Engineer: The target is FliS, a flagellar secretion chaperone from Clostridia.

Its sequence, possibly a single domain: MIASQAYNQYKENFINTASPEELTLMLYNGLIKFIMRGIDCIDKQNVQETHNNIVKAQNIIAEFSNTLDMRYEISNSLGSIYEYIYSRLVDANISKDKKILEEVLELAKTLRDTWEQAVKITRKKIKSPEATSAI

The starting binder, a 66-residue minibinder: MKLKGKIKTKEDYKEEAKRIKKILKIVFGEDVSLEEIKKMREFQHKIDKILVELLKEKGLEKYLKQ

Computed backbone of the complex, before any changes:
């Protein structure tokens, strides 16, 4: 591919549409952002905004759970960690305990970072002549 | 406890996409099409096995079990 064509492709995609992996990364960053805002709101003793931000985080993690294809055994494993995060967000909202949010924040950051790592590996496999999901 | 193992209908997938579209709009100001969200979900499914393997390597196996 000519370098000018590759640059124009990047520019157009960046302006008009995000790639599939960028959309998922945006959701992870949204989850992290709302957990961080929840912690800040607890520090400021703003109960209403603590609730509002935790619910926004809950909505994002619920969508990760909802996207799972439960026909596949591997989805049970991912469902477990998403359910854990959701449950701890509920606990944090009830107790207003920022230590719970700090725990969840570290898990969410690890999920985001691991997602990026998995994307790099999968892109390498997609470019190889592997034709099946059986791998 | 058993996860809800219901097979999703086309309408369920459409409603999921609408919720994700709303989140992306509200959080990031991005007006992402339902077709782009469908591609996002399809790509996520390709990632799932490798994601779980990497999470186990990072010591998070206890969160991946019932």
């Amino acid at each position: 591919m000519i370098a000018s064509q590759a640059y124009n492709q990047y520019k157009e995609n960046f302006i008009n549409t995000a790639s599939p992996e960028e959309l998922t990364l945006m959701l992870y960053n949204g989850l992290i952002k709302f957990i961080m805002r929840g912690i800040d709101c607890i520090d400021k003793q703003n109960v209403q905004e603590t609730h509002n931000n935790i619910v926004k985080a809950q909505n994002i993690i619920a969508e990760f759970s909802n996207t799972l294809d439960m026909r596949y055994e591997i989805s049970n494993s991912l469902g477990s960690i998403y359910e854990y995060i959701y449950s701890r967000l509920v606990d944090a909202n009830i107790s207003k305990d920022k230590k719970i949010l700090e725990e969840v924040l570290e898990l969410a950051k690890t999920l985001r970072d691991t997602w990026e790592q998995a994307v790099k590996i999968t892109r390498k496999k997609i470019k190889s002549p592997e034709a099946t999901s059986a791998i | 406890m058993k996860l809800k193992g219901k097979i999703k209908t086309k309408e369920d997938y459409k409603e999921e996409a609408k919720r994700i579209k709303k989140i992306l709009k509200i959080v990031f100001g991005e007006d992402v099409s339902l077709e782009e969200i469908k591609k996002m979900r399809e790509f996520q499914h390709k990632i799932d096995k490798i994601l779980v393997e990497l999470l186990k390597e990072k010591g998070l196996e206890k969160y991946l079990k019932q």

What is the site like?

Analyst: It is mostly helical. Nonpolar target residues such as Leu23, Leu27, Leu78, Ile81 and Trp115 lie among polar ones such as Thr24, Glu63 and Thr114. All structures and binding effects here are computed, not measured.

Engineer: The first design changes the binder's Glu36 to Met and Leu55 to Lys. Glu36 grazes the target, while Leu55 rests on target Leu111 and Thr114. True or false: it binds less tightly than the start.

Analyst: True, it is predicted to bind far less tightly, and no reliable pose emerges. Burying lysine's charge beside a leucine is a plausible cause, though the mutations are not separated.

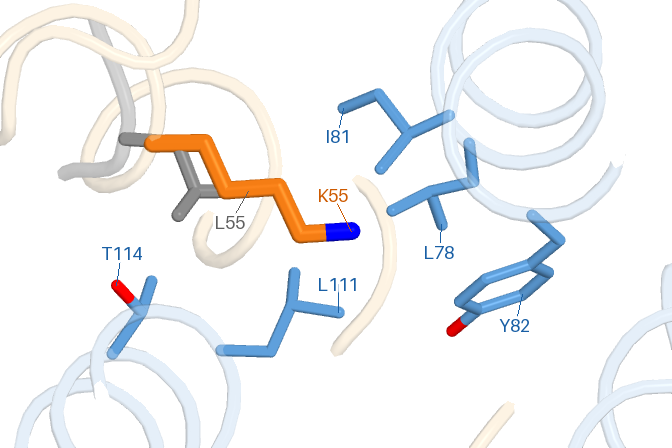
Leu55 to Lys near target Leu111 and Thr114, with the old side chain gray, the new one orange and target residues blue. These views use one predicted model apiece and draw its polar contacts as dashes; some don't hold up in repeat predictions, and the text doesn't count them.

Engineer: Does Leu24 to Ser with Lys58 to Leu reduce binding? Leu24 touches target Leu27, and Lys58 hydrogen-bonds to target Thr114.

Analyst: Yes, predicted binding drops sharply, and the binder's placement is uncertain. Serine offers little nonpolar surface and leucine's side chain cannot hydrogen-bond, so either could be responsible.

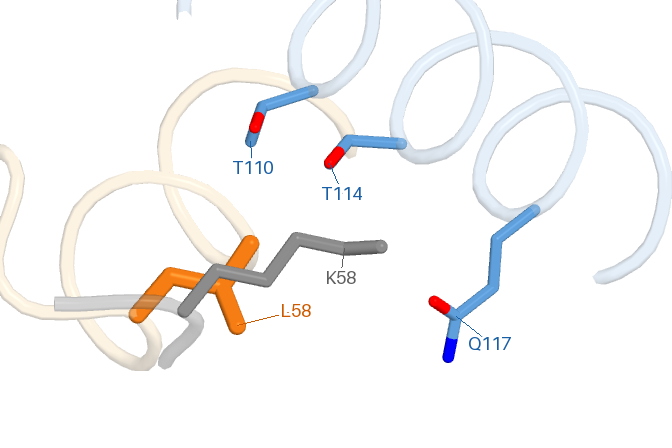
Lys58 to Leu near target Thr110, Thr114 and Gln117.

Engineer: Arg19 forms a salt bridge with target Glu63. Leu64 touches target Ser77 and Ile81, its backbone bonding to Ser77. Should I worry about Arg19 to Gln with Leu64 to Ile?

Analyst: Yes, binding is predicted to worsen greatly. The salt bridge goes, as do backbone hydrogen bonds from Ile64 to target Ser77, binder Tyr63 to target Ile81 and binder Lys65 to target Ser80. Isoleucine branches near the backbone, which may unsettle this end of the binder.

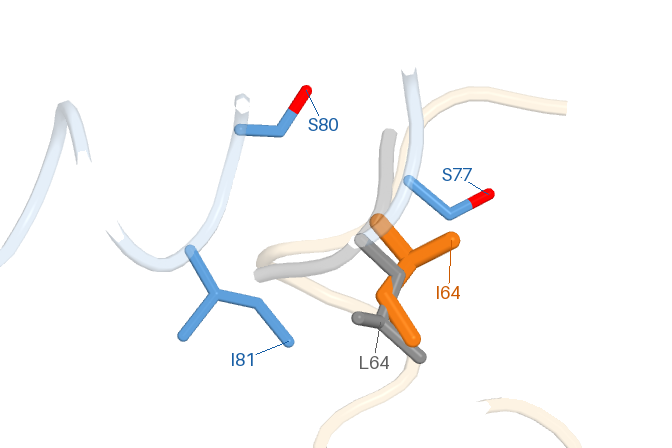
Leu64 to Ile near target Ser77, Ser80 and Ile81.

Engineer: Phe43 nestles against target Pro20, Glu21, Trp115 and Val119, while Lys49 skims target Ile74. Is Phe43 to Glu with Lys49 to Glu an improvement or a regression?

Analyst: A large predicted regression. Glu49 meets Ile74, but Glu43 gives up the ring's packing and sits near the target's negative Glu21. Lost nonpolar contact and repulsion probably both hurt.

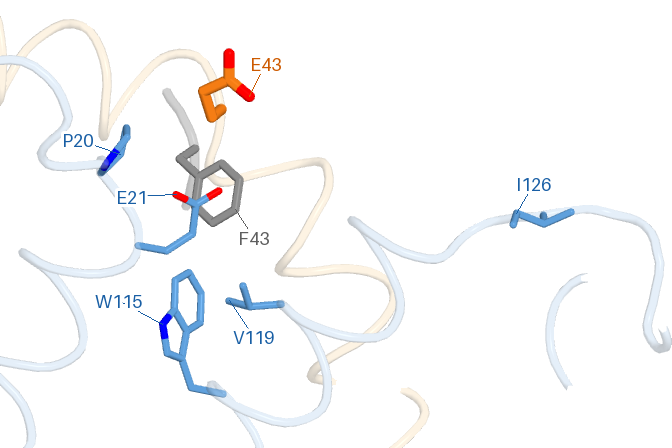
Phe43 to Glu near target Pro20, Glu21, Trp115 and Val119.

Engineer: Now Phe43 to Leu, in that same patch, with Leu51 to Ala. Leu51 contacts target Leu78, Thr114 and Trp115. True or false: this binds less tightly than the running best.

Analyst: True, far less tightly in the prediction, with no trustworthy pose. Both side chains stay nonpolar but shrink, perhaps leaving gaps on either side of target Trp115.

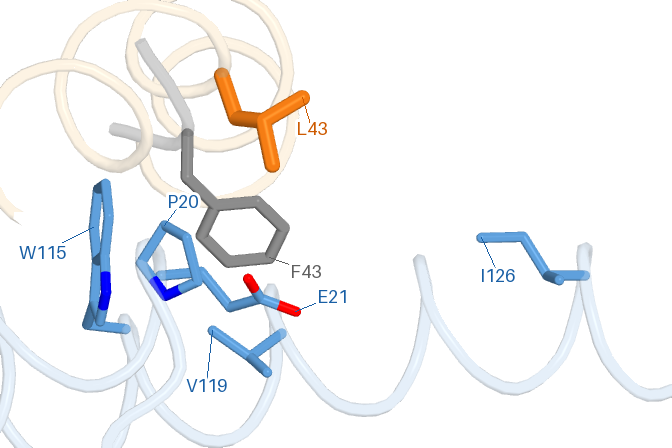
Phe43 to Leu near target Pro20, Trp115 and Val119.

Engineer: Does Glu36 to Asp, at the interface's edge, with Phe43 to Tyr, beside target Trp115 and Val119, reduce binding?

Analyst: Yes, the prediction is weaker. Asp36 stays peripheral, while Tyr43 keeps the ring's other contacts but loses Val119. The added hydroxyl may fit this largely nonpolar patch poorly.

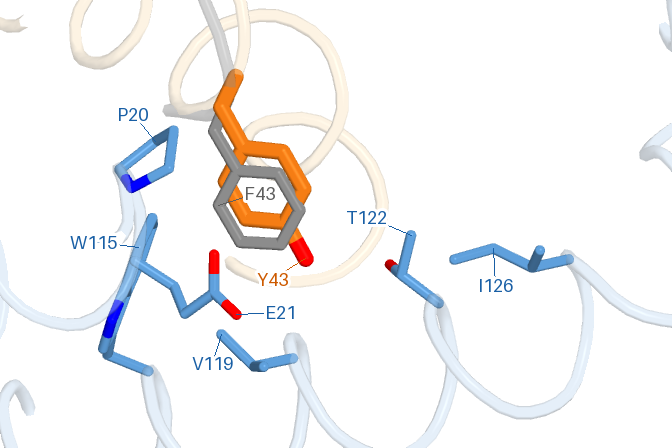
Phe43 to Tyr near target Pro20, Glu21, Trp115 and Val119.

Engineer: Leu3 only brushes target Met70. Could Leu3 to Ile wreck binding when paired with Leu51 to Ala, over target Leu78 and Trp115?

Analyst: Yes, predicted binding is much worse. Ile3 remains marginal, Ala51 hardly reaches the target, and binder Gln44 loses its hydrogen bond to target Thr24. Both Ala51 designs fare badly, suggesting this position needs bulk.

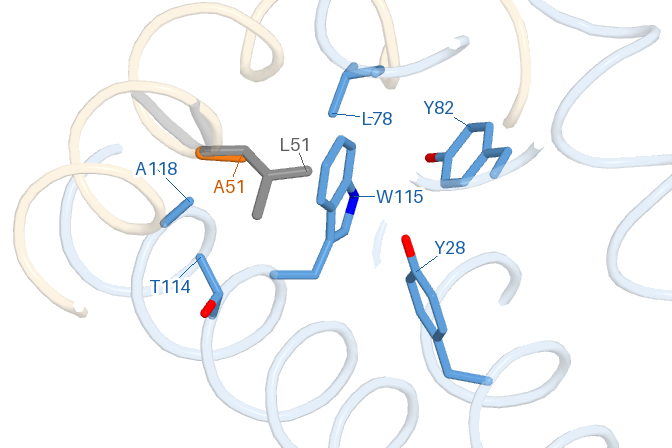
Leu51 to Ala near target Leu78, Thr114 and Trp115.

Engineer: Val27 touches target Phe34, and Leu54 lies along target Thr114, Gln117, Ala118 and Ile121. Is Val27 to Ile with Leu54 to Ile an improvement or a regression?

Analyst: Neither; it is predicted to perform on par. Ile27 keeps Phe34 and Ile54 loses only Ile121, so similar nonpolar side chains seem acceptable here. The start remains the running best.

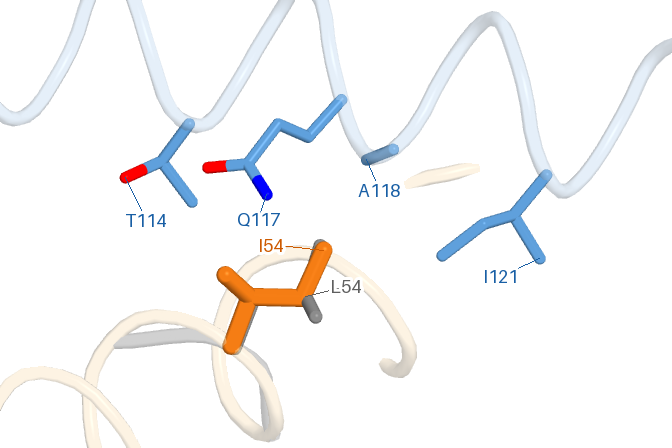
Leu54 to Ile near target Thr114, Gln117, Ala118 and Ile121.

Engineer: Take Leu3 to Ile, near target Met70, with Leu64 to Ile, against target Ser77 and Ile81. True or false: this binds less tightly.

Analyst: True, computed binding is weaker. Ile3 gains contact with target Ser65 and Met70, but Ile64 loses its backbone bond to Ser77, and binder Tyr63 its bond to Ile81. That repetition points toward position 64.

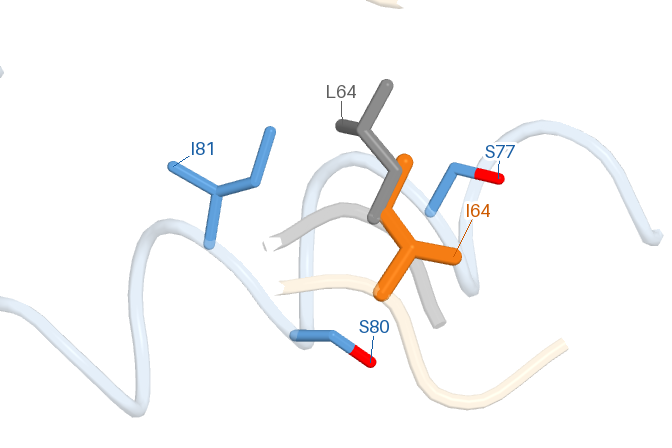
Leu64 to Ile near target Ser77, Ser80 and Ile81.

Engineer: Glu16 leans on target Asn66, and Val27 on target Phe34. Does Glu16 to Ser with Val27 to Ala reduce binding?

Analyst: No, it increases predicted binding, and this becomes the running best. Ser16 hydrogen-bonds to target Glu63. Ala27 keeps Phe34 while its backbone bonds to target Lys33. Smaller side chains may let the first helix settle closer, and removing an acid near Glu63 may help, but neither mutation is isolated.

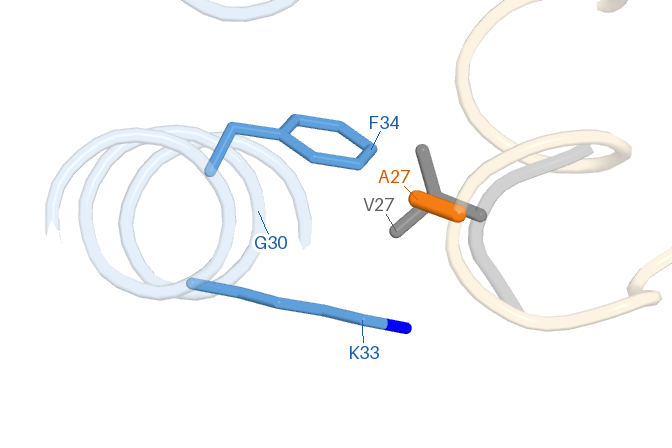
Val27 to Ala near target Gly30, Lys33 and Phe34.

Engineer: In that design, Gln44 hydrogen-bonds to target Thr24 and Thr67, and Ile47 touches target Trp115, Ala118, Val119 and Thr122. Should Gln44 to Glu with Ile47 to Leu worry me?

Analyst: Yes, binding is expected to worsen. Leu47 keeps those contacts, but Glu44 loses the hydrogen bonds. Glutamate cannot donate them as glutamine can, and its charge may be costly beside Trp115.

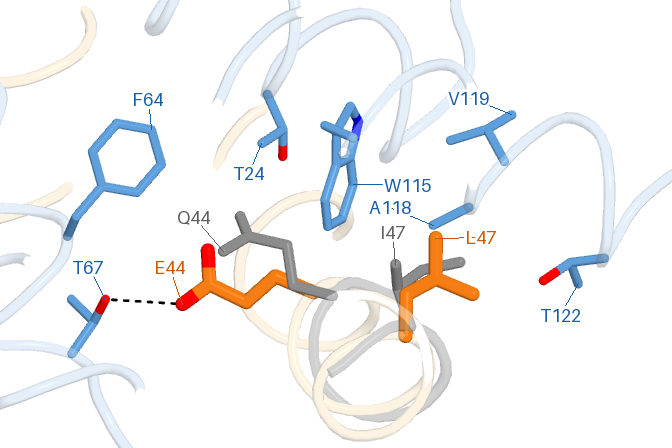
Ile47 to Leu and Gln44 to Glu near target Thr24, Thr67, Trp115 and Val119.

Engineer: Is Arg19 to Leu, at the salt bridge with target Glu63, plus Ile47 to Glu, beside target Trp115 and Thr122, an improvement or a regression?

Analyst: Neither; the prediction is about level, so neither mutation is kept. Leu19 trades the salt bridge for contact with target Asn59. Glu47 still touches Trp115 and hydrogen-bonds to Thr122, which may offset its lost packing.

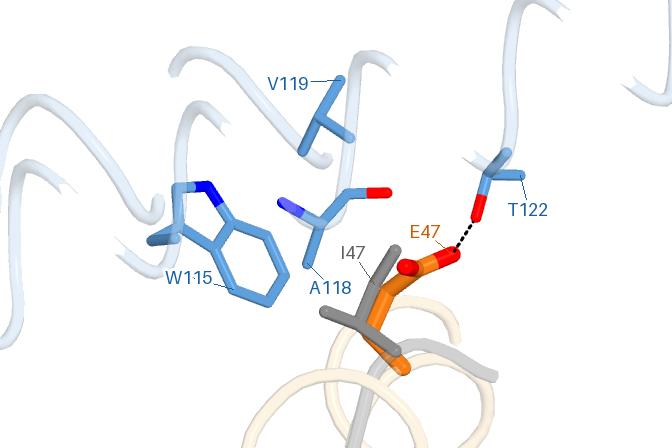
Ile47 to Glu near target Trp115, Ala118, Val119 and Thr122.

Engineer: Met40 sits among target Pro20, Leu23, Thr24 and Leu27, and Leu64 against target Ser77 and Ile81. True or false: Met40 to Trp with Leu64 to Phe binds less tightly.

Analyst: True, according to the prediction. Trp40 adds contact with target Thr67 and a hydrogen bond to Thr24, yet Phe64 loses its backbone bond to Ser77, and binder Tyr63 its bond to Ile81. Those losses accompany every replacement of Leu64, so leucine's shape may matter.

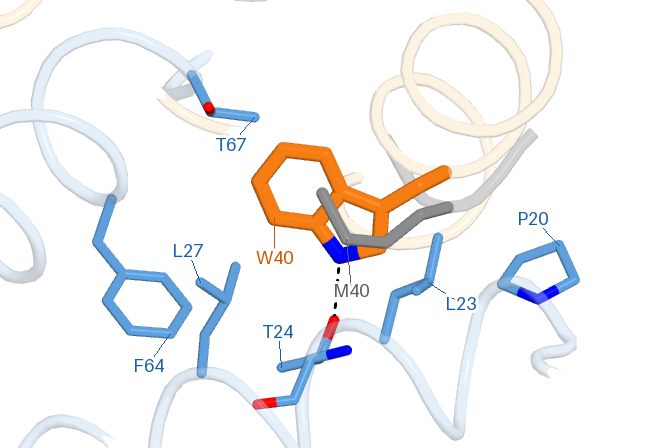
Met40 to Trp near target Pro20, Leu23, Thr24, Leu27 and Thr67.

Engineer: Does Met40 to Gln, in that same pocket, with Val52 to Leu reduce binding? Val52 touches target Ile74, Ser77 and Leu78.

Analyst: Yes, predicted binding falls steeply. Leu52 keeps its partners, while Gln40 bonds to target Thr24 but loses Leu27. A polar amide may be a poor substitute for methionine between the target's leucines.

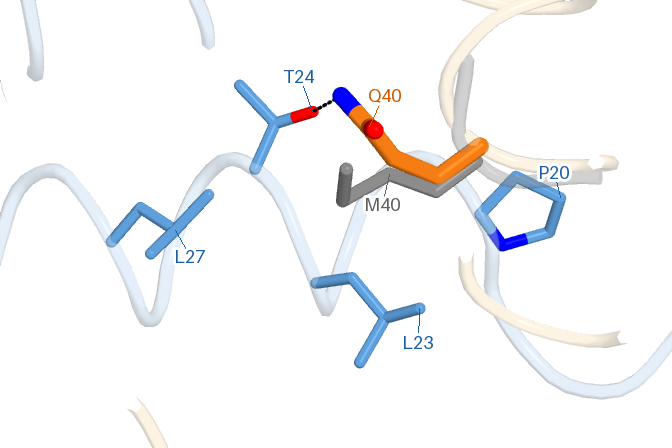
Met40 to Gln near target Pro20, Leu23, Thr24 and Leu27.

Engineer: Ile23 contacts target Asn59 and Ile60, while Glu36 grazes target Ala18 and Leu23. Should I fear Ile23 to Ala with Glu36 to Leu?

Analyst: No, it seems to leave predicted binding alone, and the running best stands. Ala23 nearly leaves the interface, while Leu36 settles onto target Ala18, Pro20 and Leu23. The loss and gain may cancel.

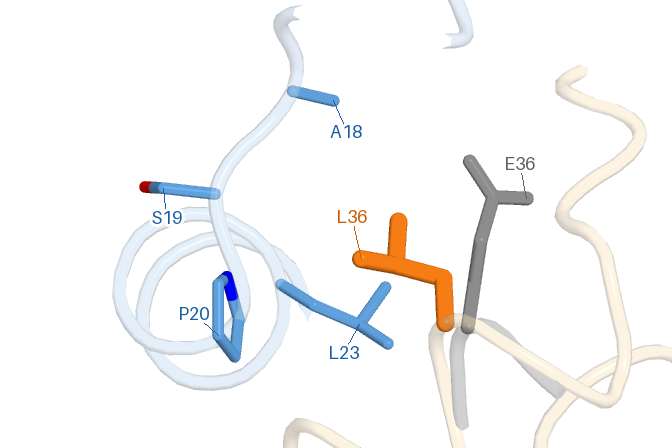
Glu36 to Leu near target Ala18, Pro20 and Leu23.

Engineer: What about Arg19 to Leu, again at target Glu63, with the peripheral Glu36 to Gln: improvement or regression?

Analyst: Neither; computed binding is similar, so nothing carries forward. Leu19 again meets target Asn59, and Gln36 only skims the surface. The salt bridge looks replaceable, at least when leucine offers another contact.

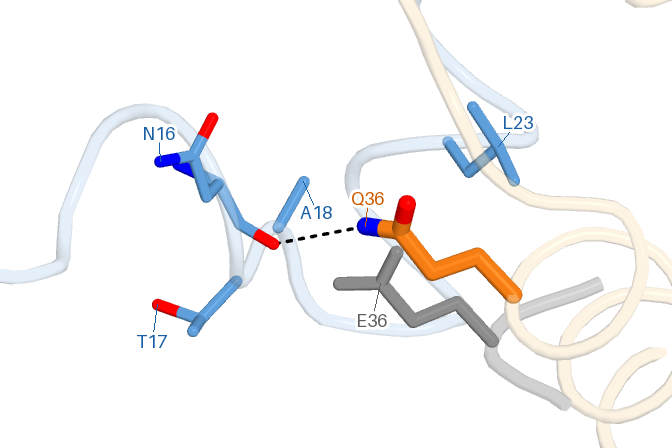
Glu36 to Gln near target Asn16, Thr17, Ala18 and Leu23.

Engineer: Ile20 touches target Leu27 and Glu63, and Arg41 touches target Thr67. True or false: Ile20 to Val with Arg41 to Phe binds less tightly.

Analyst: False; it is predicted to bind more tightly and becomes the running best. Both positions keep their partners. Binder Tyr13 now touches Thr67, and binder His45 bonds to its backbone. The pair may seat the binder better there, though the direct contacts don't explain the gain.

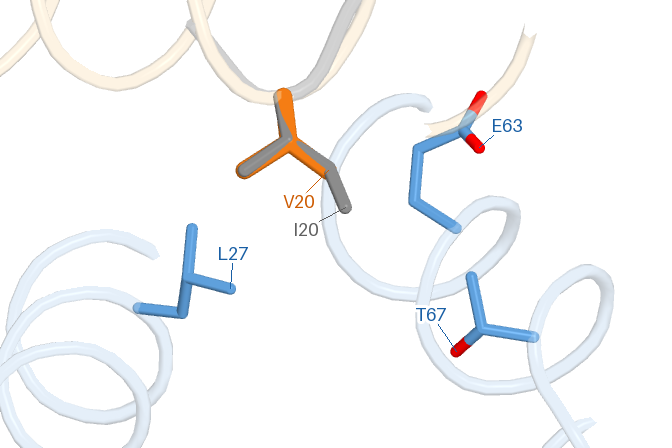
Ile20 to Val near target Leu27, Glu63 and Thr67.

Engineer: Ser16 hydrogen-bonds to target Glu63, and Lys49 brushes target Ile74. Does Ser16 to Arg with Lys49 to Arg reduce binding?

Analyst: Yes, it lowers predicted binding. Arg49 stays marginal. Arg16 bonds to the backbone of target Asn66 instead of Glu63, and binder Tyr13 and His45 lose their hold on target Thr67. A long side chain may crowd this corner.

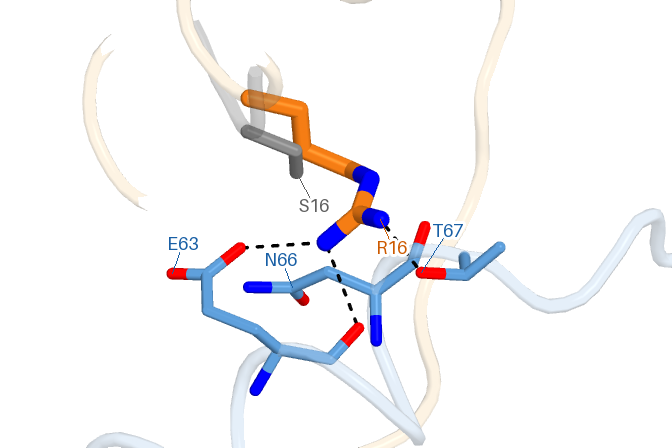
Ser16 to Arg near target Glu63, Asn66 and Thr67.

Engineer: Which design is best overall?

Analyst: The one carrying Glu16 to Ser, Ile20 to Val, Val27 to Ala and Arg41 to Phe. It is predicted to bind far better than the start, with a confidently modelled interface.

Its sequence: MKLKGKIKTKEDYKESAKRVKKILKIAFGEDVSLEEIKKMFEFQHKIDKILVELLKEKGLEKYLKQ

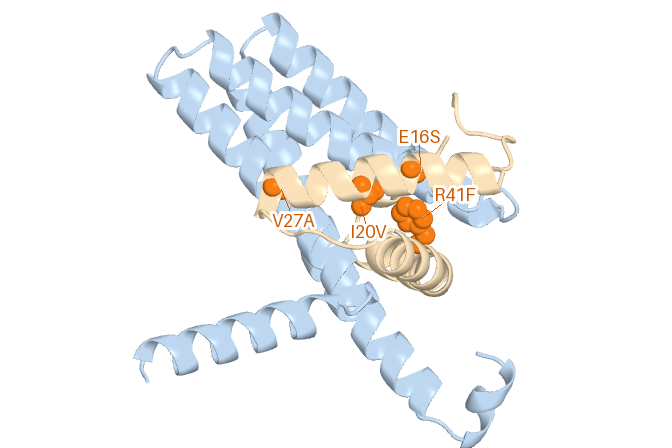
The final complex, with the target pale blue, the binder pale orange and side chains that differ from the start as orange spheres.

Engineer: So what does this target want from a binder?

Analyst: Since mutations come in pairs, each preference is an inference. The predictions favor a nonpolar face on the binder's second helix: Met40 against target Leu23 and Leu27, Phe43 against target Pro20 and Trp115, and Leu51 and Leu55 around target Thr114. They also favor neutral Gln44 bonding to target Thr24, and Leu64, which seems to support the backbone bonds to target Ser77 and Ile81.

On the first helix they favor small side chains at 16 and 27, with Val20 accompanied by Phe41 on the second. Binder positions 19, 36, 47 and 54 tolerate some substitutions. The predictions argue against charge at 43, 44 or 55, a polar amide at 40, shrinking 51, a long side chain at 16, and isoleucine or phenylalanine at 64.